Mutating a nanobody against a Dabb family protein

Target, a Dabb family protein from Actinomycetota (possibly one domain of it): MIRHTVAWKFREGVDAQTEYSVLEELSRFPEEFPAMRGWTIGPNLSDRDDTYTHAFTVDFDTEDELQAYLRSEQHEMYVATRWREVVAARAIVTLEILG

Starting binder, a nanobody of 118 residues: QVQLQESGGGLVQPGGSLRLSCAASGSTSSIFYMGWYRQVPGKERELVATINKYGGTYFADSARGRFTISRGNAKNTVYLQMNNLKPEDTAVYYCWSRPLFGRGSQTWGQGTQVTVSS

Backbone model:
């Protein structure tokens, strides 16, 4: 089981309506990618580290399924046309769930 | 249903320009992406350019710097401006659209021929 987490900060000047629409768009990714499990998204509530304002987390059964998602035309098109326009910084953590 | 109608193809000399148009009709509120693919006989269709409903664009490497994509005033028409055309740009160009979510439903136009030859 692979857990993929992406945290990000929106660019300065991105308004709340745009932030909301991006969150709504991302929340529909499991409809496009049925290998996704346990999709979770929301604002960062930490008062200890505000480097990133939002994150999503999603699981895949295998690393091959994660790589199929990351290399998909639908993923690459969204990243190039929408994500890079509104995101200032991001961090990606991909872990194997030990159990 | 979404219907797509292309126009603007034709014969042009190397180094020339063409402008393709695509008009969408029907249930157009579901469209997230519009754009262009092209196909040379015997090969798979390849992406040329796409634009999302917010104006964000993406280009294949072969098109980047030579082609631009834009939307018309009503947002249901997309234009592909092709400059400095080369013989390898010869293909049938298809307008294409899809929603963001669901099972990747796609709609294709009937295609318009672009021929670049001396």
């Amino acid at each position: 089981m692979i857990r993929h987490t992406v945290a990000w900060k929106f660019r300065e000047g991105v308004d709340a309506q745009t932030e909301y629409s991006v969150l709504e768009e991302l929340s529909r990714f499991p409809e496009e990618f049925p290998a996704m499990r346990g999709w979770t998204i929301g604002p960062n509530l930490s008062d200890r580290d505000d480097t990133y304002t939002h994150a999503f987390t999603v699981d895949f059964d295998t690393e091959d399924e994660l790589q199929a998602y990351l290399r998909s035309e639908q993923h690459e098109m969204y990243v190039a046309t929408r994500w890079r326009e509104v995101v200032a910084a991001r961090a990606i953590v991909t872990l194997e769930i030990l159990g | 249903q979404v219907q797509l109608q292309e126009s603007g193809g034709g014969l042009v000399q190397p180094g020339g320009s063409l402008r393709l148009s695509c008009a969408a009709s029907g249930s157009t509120s579901s469209i997230f992406y519009m754009g262009w693919y092209r196909q040379v006989p015997g090969k798979e269709r390849e992406l040329v350019a796409t634009i999302n409903k917010y104006g964000g664009t993406y280009f294949a490497d072969s098109a980047r710097g030579r082609f631009t994509i834009s939307r018309g005033n009503a947002k249901n028409t997309v234009y592909l401006q092709m400059n400095n055309l080369k013989p390898e740009d010869t293909a049938v160009y298809y307008c294409w659209s899809r929603p963001l979510f669901g099972r990747g439903s796609q709609t294709w136009g009937q295609g318009t021929q672009v021929t670049v030859s001396s």

Residues are numbered sequentially along each chain, not by an antibody numbering scheme. The site on the target is almost entirely helical. One stretch contributes Ser21, Glu25, Arg28, Phe29, Glu31 and Glu32, followed by Pro34 in a loop. Another contributes Glu73, Gln74, Met77, Tyr78, Ala80, Thr81 and Arg82. The nanobody meets this surface with its three binding loops, CDR1 to CDR3, and with Tyr37 of its framework.

Every structure and effect described here is computed, not measured. Each variant is made from the running best, initially the starting binder, and compared with it. All mutated residues belong to the binder.

1. Y33F removes the hydroxyl from Tyr33 in CDR1, which rests against the target's Met77 and hydrogen-bonds to the backbone of its Tyr78. After this mutation, the binder is predicted to show a large loss in affinity relative to the running best. The variant cannot be placed reliably on the target. The hydrogen bond may help to locate the binder in this particular sequence background.

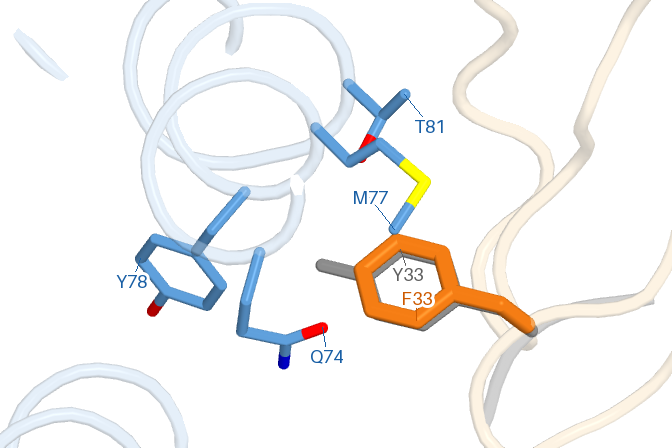
Y33F beside target Gln74, Met77, Tyr78 and Thr81, with the old side chain in gray, the new one in orange and target residues in blue. In every panel, a dashed line is a polar contact in that particular model; some don't hold up in repeat predictions, and the text doesn't count them.

2. Y33D, Y54Q and L100K alter all three loops. Besides Tyr33, they replace Tyr54, which hydrogen-bonds to target Glu25 and leans on Arg82, and Leu100, which lies against target Glu25 and Tyr78. Once this variant is considered, binding is expected to decrease sharply. No dependable arrangement emerges. Putting charges where nonpolar surfaces meet is probably costly, although the three effects cannot be separated.

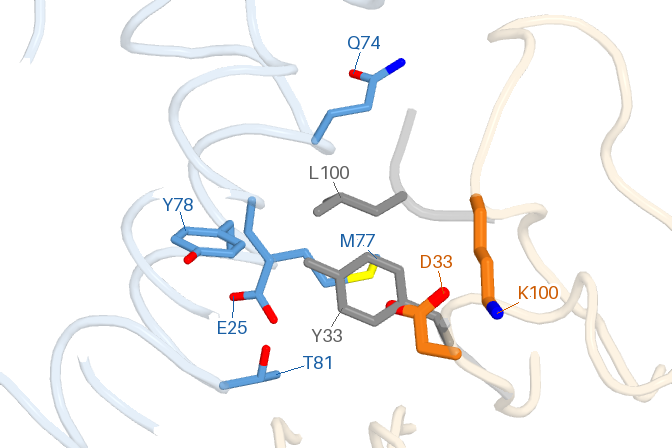
Y33D and L100K laid onto the earlier design's pose, near target Glu25, Met77 and Tyr78.

3. T50V exchanges a hydroxyl for a methyl group at Thr50 in CDR2, which touches target Met77. The modelled interaction between the target and this variant benefits. Val50 keeps the same contact, and with nearly the same shape it probably offers methionine a more fully nonpolar partner. T50V is carried forward.

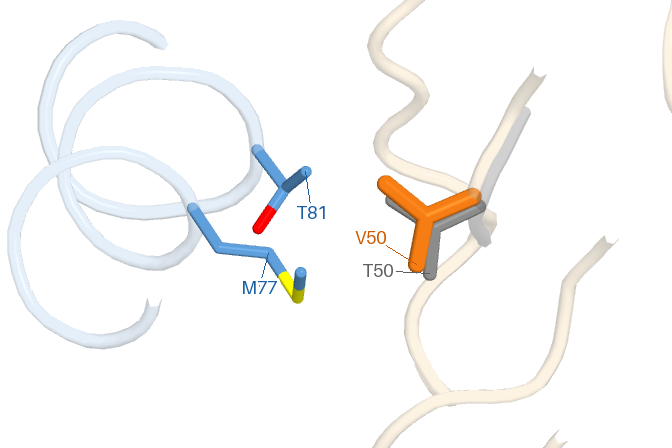
T50V beside target Met77 and Thr81.

4. G56H adds a side chain at Gly56 in CDR2, which only grazes target Thr81. After G56H, the binder is predicted to show a loss in affinity. His56 lies against target Thr81 and Glu85, so the added contact does not account for the result. The loop may need a backbone conformation that comes more easily to glycine.

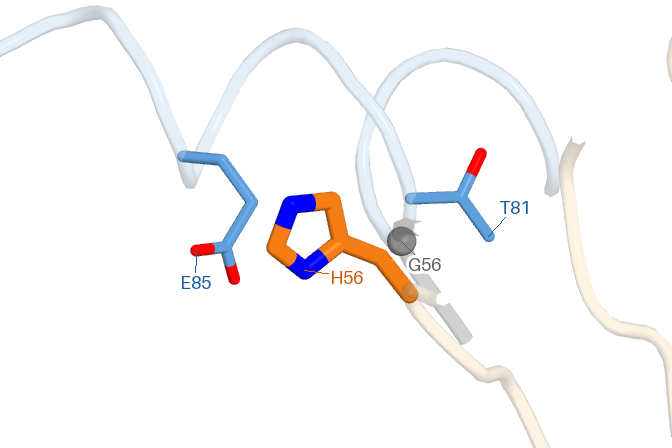
G56H beside target Thr81 and Glu85.

5. F32V, V50I and W96Y are made together. Phe32 in CDR1 rests on target Glu25, while Val50 and Trp96, in CDR3, both touch target Met77. With this variant, binding is expected to fall far below that of the running best. Its position on the target is uncertain. Reshaping two partners of the methionine while removing a ring elsewhere may spoil a close fit, but no single mutation can be blamed.

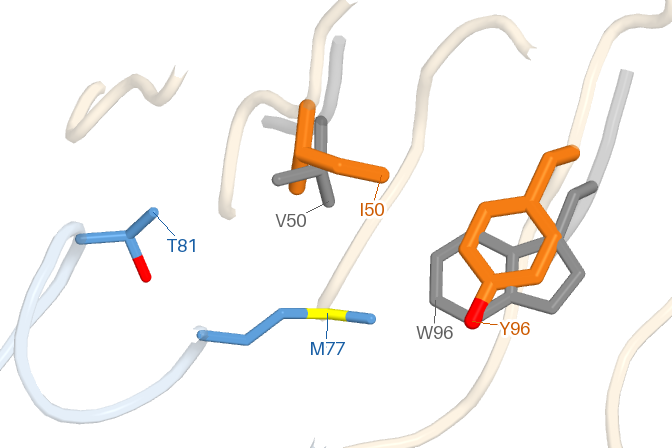
V50I and W96Y beside target Met77 and Thr81.

6. N52W, Y58T and G102H change CDR2 and CDR3. Asn52 hydrogen-bonds to both the side chain and the backbone of target Thr81, Tyr58 covers target Ala80, and the Gly102 backbone bonds to target Glu32. The predicted interaction suffers greatly, and no convincing complex forms. Tryptophan is unlikely to reproduce the compact bonding of asparagine, though either of the other mutations could also contribute.

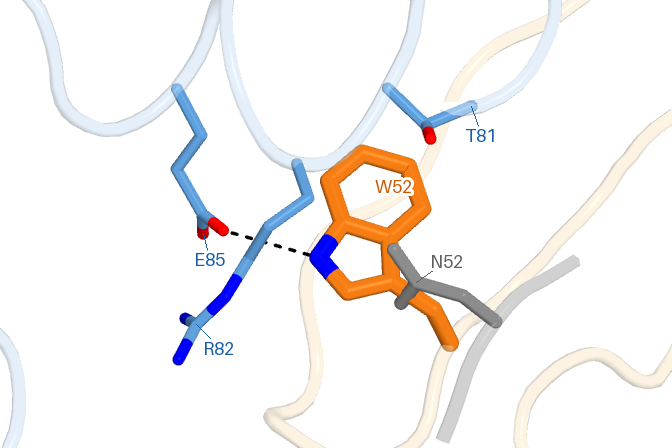
N52W beside target Thr81, Arg82 and Glu85.

7. Y54H shortens the CDR2 residue that hydrogen-bonds to target Glu25 and lies against Arg82. After Y54H, the binder is predicted to lose affinity. His54 bonds to both target residues and still rests on the arginine. Elsewhere, however, the binder's Tyr37 loses its hydrogen bond to target Glu73, and its Arg98 moves its salt bridge from target Glu32 to Glu73. Reaching these partners with a shorter ring may shift the binder unfavorably.

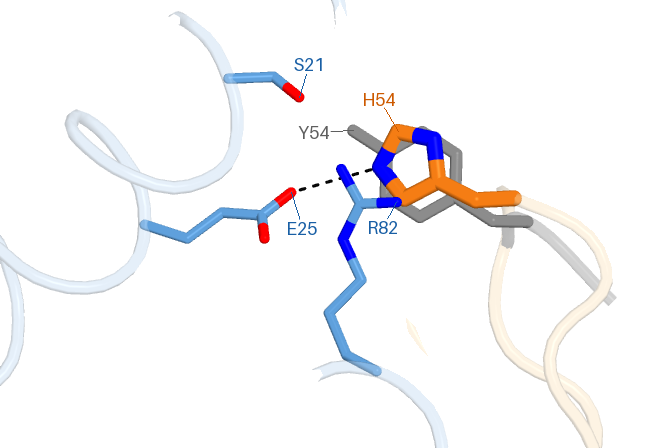
Y54H beside target Ser21, Glu25 and Arg82.

8. R98Y replaces the CDR3 arginine that forms a salt bridge with target Glu32. Binding of this variant is expected to decrease steeply. Tyr98 hydrogen-bonds to Glu32 and lies against it, and the binder's Tyr33 gains contact with target Thr81. A neutral hydroxyl seems a poor substitute for a positive charge on a surface so rich in glutamate.

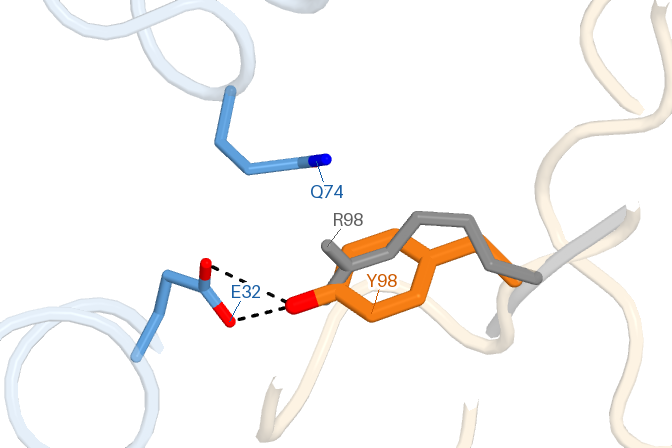
R98Y beside target Glu32 and Gln74.

9. Y33R puts arginine in place of the ring that meets target Met77 and the Tyr78 backbone. The computed interaction suffers badly, and the binder finds no well-defined position. Although the target carries many acidic residues, this part of it is largely nonpolar and probably accommodates a charged, flexible side chain poorly.

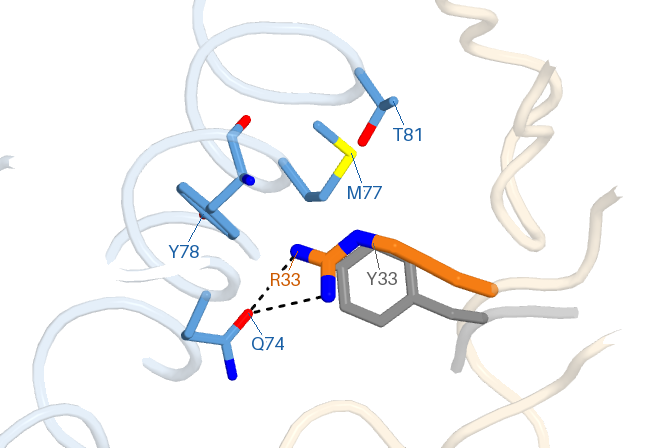
Y33R beside target Gln74, Met77, Tyr78 and Thr81.

10. Y54F removes only the hydroxyl from the tyrosine lying between target Glu25 and Arg82. After this mutation, a loss in affinity is predicted. Phe54 stays against Arg82 but cannot hydrogen-bond to Glu25. Taken with Y54H, this suggests that the position needs both a hydrogen-bond donor and the reach of tyrosine.

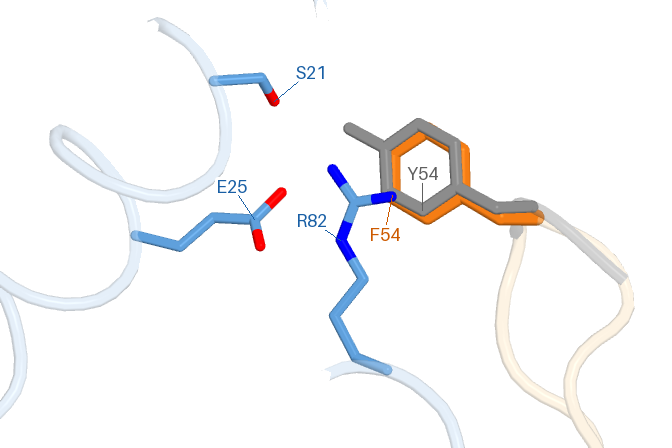
Y54F beside target Ser21, Glu25 and Arg82.

11. T57Q lengthens Thr57 in CDR2, which has only marginal contact with target Ala80 and Thr81. Binding is expected to stay level with the running best. Gln57 remains just as peripheral, which probably explains why the exchange matters so little. The mutation is not kept.

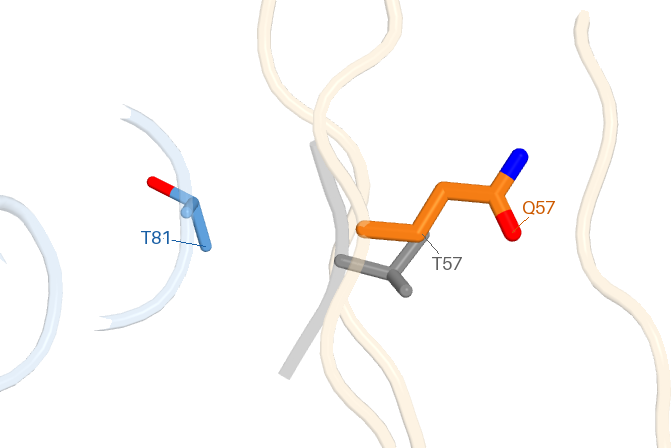
T57Q beside target Thr81.

12. Y33W enlarges the aromatic residue that touches target Met77 and bonds to the Tyr78 backbone. The modelled interaction suffers. Trp33 lies against target Met77, Tyr78 and Thr81 and hydrogen-bonds to Thr81 instead, while the binder's Phe32 also reaches target Tyr78. These extra contacts do not explain the loss, though the larger ring may fit the space less comfortably.

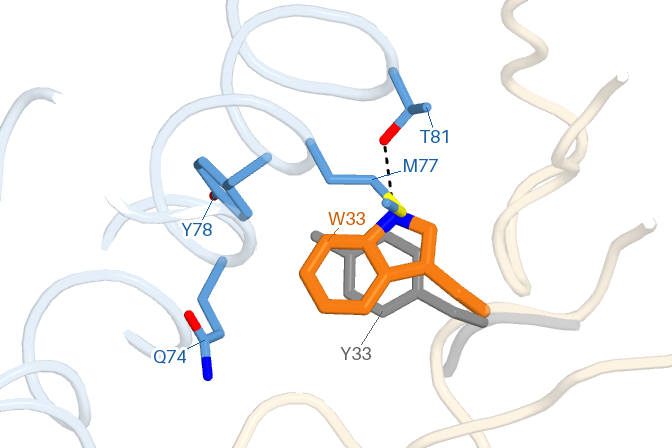
Y33W beside target Gln74, Met77, Tyr78 and Thr81.

13. F101G removes the side chain of Phe101 in CDR3, which lies across target Arg28 and Glu31. After F101G, the binder is predicted to gain affinity. Gly101 merely brushes target Arg28, Glu31 and Glu32, and the binder's Gly102 loses its backbone bond to Glu32, so the contacts offer no explanation. Perhaps glycine lets the loop settle more easily against this charged patch. F101G joins T50V in the running best.

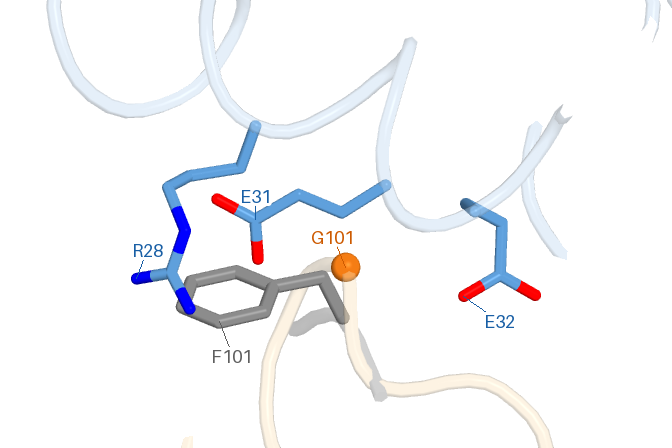
F101G beside target Arg28, Glu31 and Glu32.

14. Y33D, R98Q and G101N are combined. Tyr33 holds its contacts with target Met77 and Tyr78, Arg98 now engages target Gln74 as well as Glu32, and Gly101 skims the patch around target Glu31. Binding is expected to decrease greatly, and the variant has no reliable placement. Losing both the ring and the salt bridge is a plausible cause, consistent with the single mutations Y33R and R98Y.

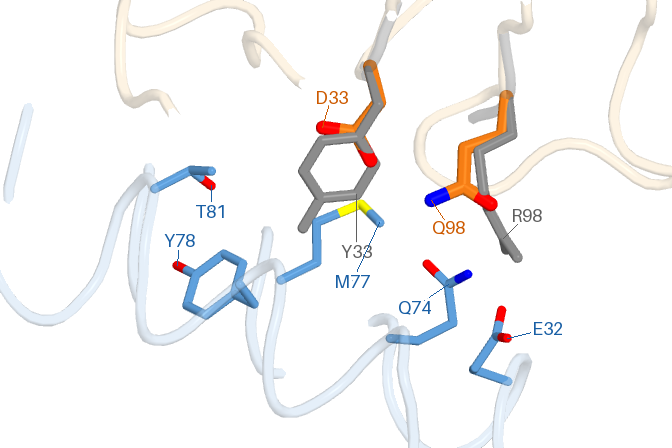
Y33D and R98Q laid onto the earlier design's pose, near target Glu32, Gln74, Met77 and Tyr78.

15. Y33P, V50F and L100W replace two partners of target Met77, along with the leucine against target Glu25 and Tyr78. The predicted interaction suffers severely, leaving the geometry of the complex unresolved. All three new residues are largely nonpolar, so the difficulty may be one of shape: proline constrains the backbone, and the two large rings could crowd the interface.

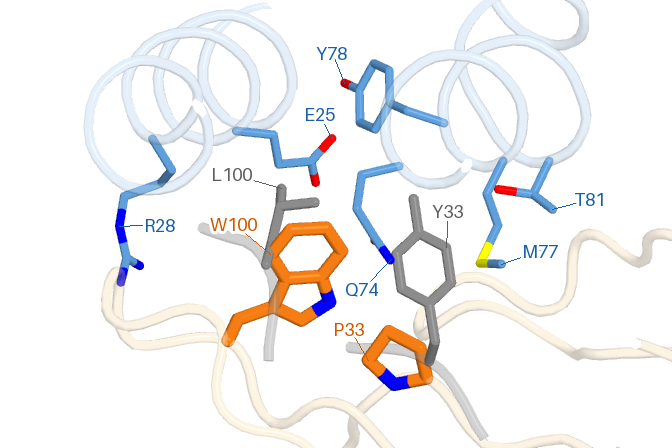
L100W and Y33P laid onto the earlier design's pose, near target Glu25, Arg28, Met77 and Tyr78.

16. Y33F again removes the hydroxyl beside the target's Tyr78 backbone, this time in a binder carrying Val50 and Gly101. After this mutation, the binder is predicted to show parity in affinity with the running best. Phe33 rests on target Met77 and Tyr78. In CDR3, Arg98 gains a salt bridge to target Glu73, Leu100 touches target Gln74, and the Gly101 backbone bonds to Gln74. These contacts may offset the missing hydrogen bond, and the contrast with the first variant suggests that background matters. The running best is unchanged.

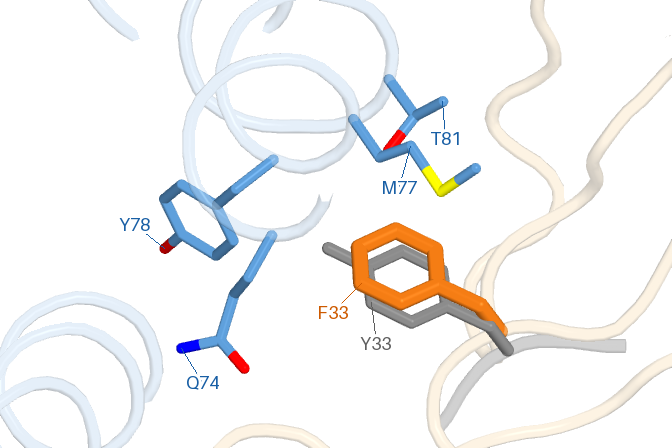
Y33F beside target Gln74, Met77, Tyr78 and Thr81.

17. Y33P, T57P and L100Q introduce two prolines and an amide. They replace the ring against target Met77, the threonine on the fringe of target Ala80 and Thr81, and the leucine against target Glu25 and Tyr78. Binding is expected to drop substantially, and no trustworthy pose results. Distorted loops or lost nonpolar contact could each be responsible.

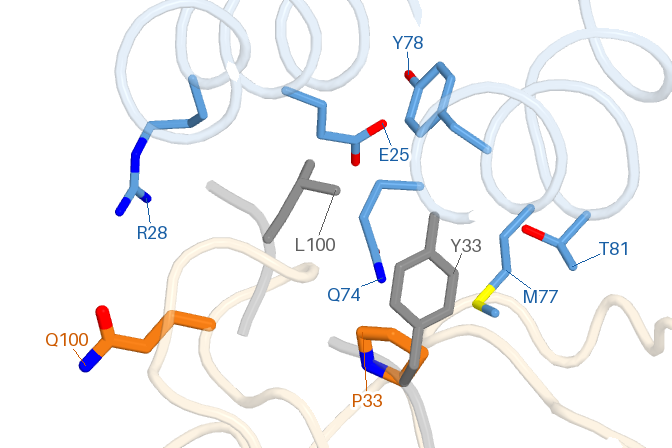
Y33P and L100Q laid onto the earlier design's pose, near target Glu25, Arg28, Met77 and Tyr78.

18. Y33F, Y58L and Q106Y are made together. Tyr33 meets target Met77 and Tyr78, Tyr58 covers target Ala80, and Gln106 in CDR3 has no persistent contact. The modelled interaction benefits. Phe33 lies against target Met77 and Tyr78, Leu58 reaches Met77 as well as Ala80, and Tyr106 hydrogen-bonds to target Glu73. The binder's Leu100 and Gly101 engage target Gln74 as in variant 16, and its Gly102 regains the bond to target Glu32. Since Y33F alone is neutral in this background, the gain probably involves Y58L, Q106Y or both. All three are kept.

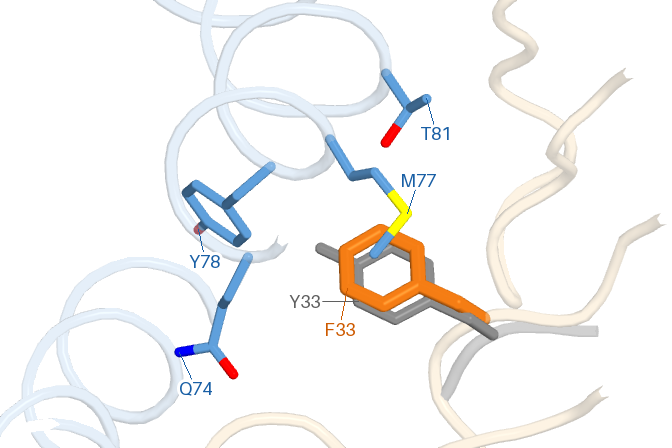
Y33F beside target Gln74, Met77, Tyr78 and Thr81.

Variant 18 is the best design overall. It carries Y33F, T50V, Y58L, F101G and Q106Y, its interface is modelled with confidence, and it is predicted to bind far better than the starting nanobody.

Final binder: QVQLQESGGGLVQPGGSLRLSCAASGSTSSIFFMGWYRQVPGKERELVAVINKYGGTLFADSARGRFTISRGNAKNTVYLQMNNLKPEDTAVYYCWSRPLGGRGSYTWGQGTQVTVSS

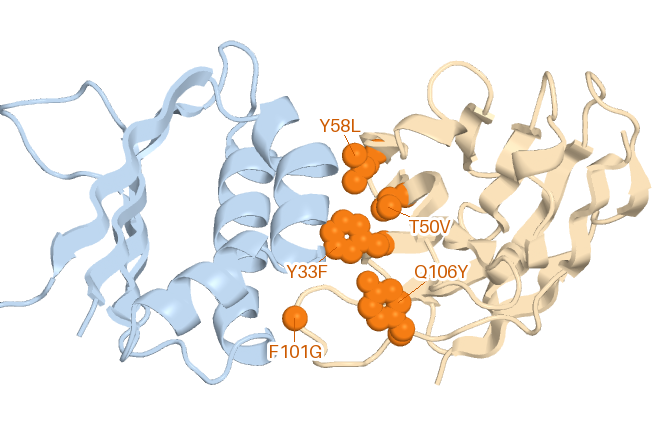
The final complex, with the target in pale blue, the binder in pale orange and the side chains that differ from the start as orange spheres.

The predictions favor a close-fitting nonpolar enclosure for target Met77, supplied by the binder's Phe33, Val50, Leu58 and Trp96, with Phe32 and Leu100 covering the neighboring target Tyr78. Position 50 does better with valine than with threonine. Position 33 favors a six-membered aromatic ring: tyrosine suits both backgrounds in which it is compared with phenylalanine, whereas phenylalanine is tolerated only in the one containing Val50 and Gly101.

Around this core, the predictions favor specific polar partners. The binder's Arg98 supplies a positive charge for target Glu32, and Tyr54 supplies both a hydroxyl for target Glu25 and a ring for Arg82. Glycine is preferred to phenylalanine at 101 and to histidine at 56. The final model also pairs the binder's Asn52 with target Thr81, Tyr37 and Tyr106 with target Glu73, and residues 101 to 103 with target Gln74, Glu31, Glu32 and Pro34, although these bonds are not tested individually.

The changes to avoid, on these predictions, are arginine or tryptophan at 33, loss of the charge at 98, and histidine or phenylalanine at 54. Aspartate or proline at 33 and replacements for Leu100 also fare poorly, but only ever appear alongside other mutations. Extra contacts alone are no guide: this target appears to favor side chains that match the size and polarity of the surface they meet.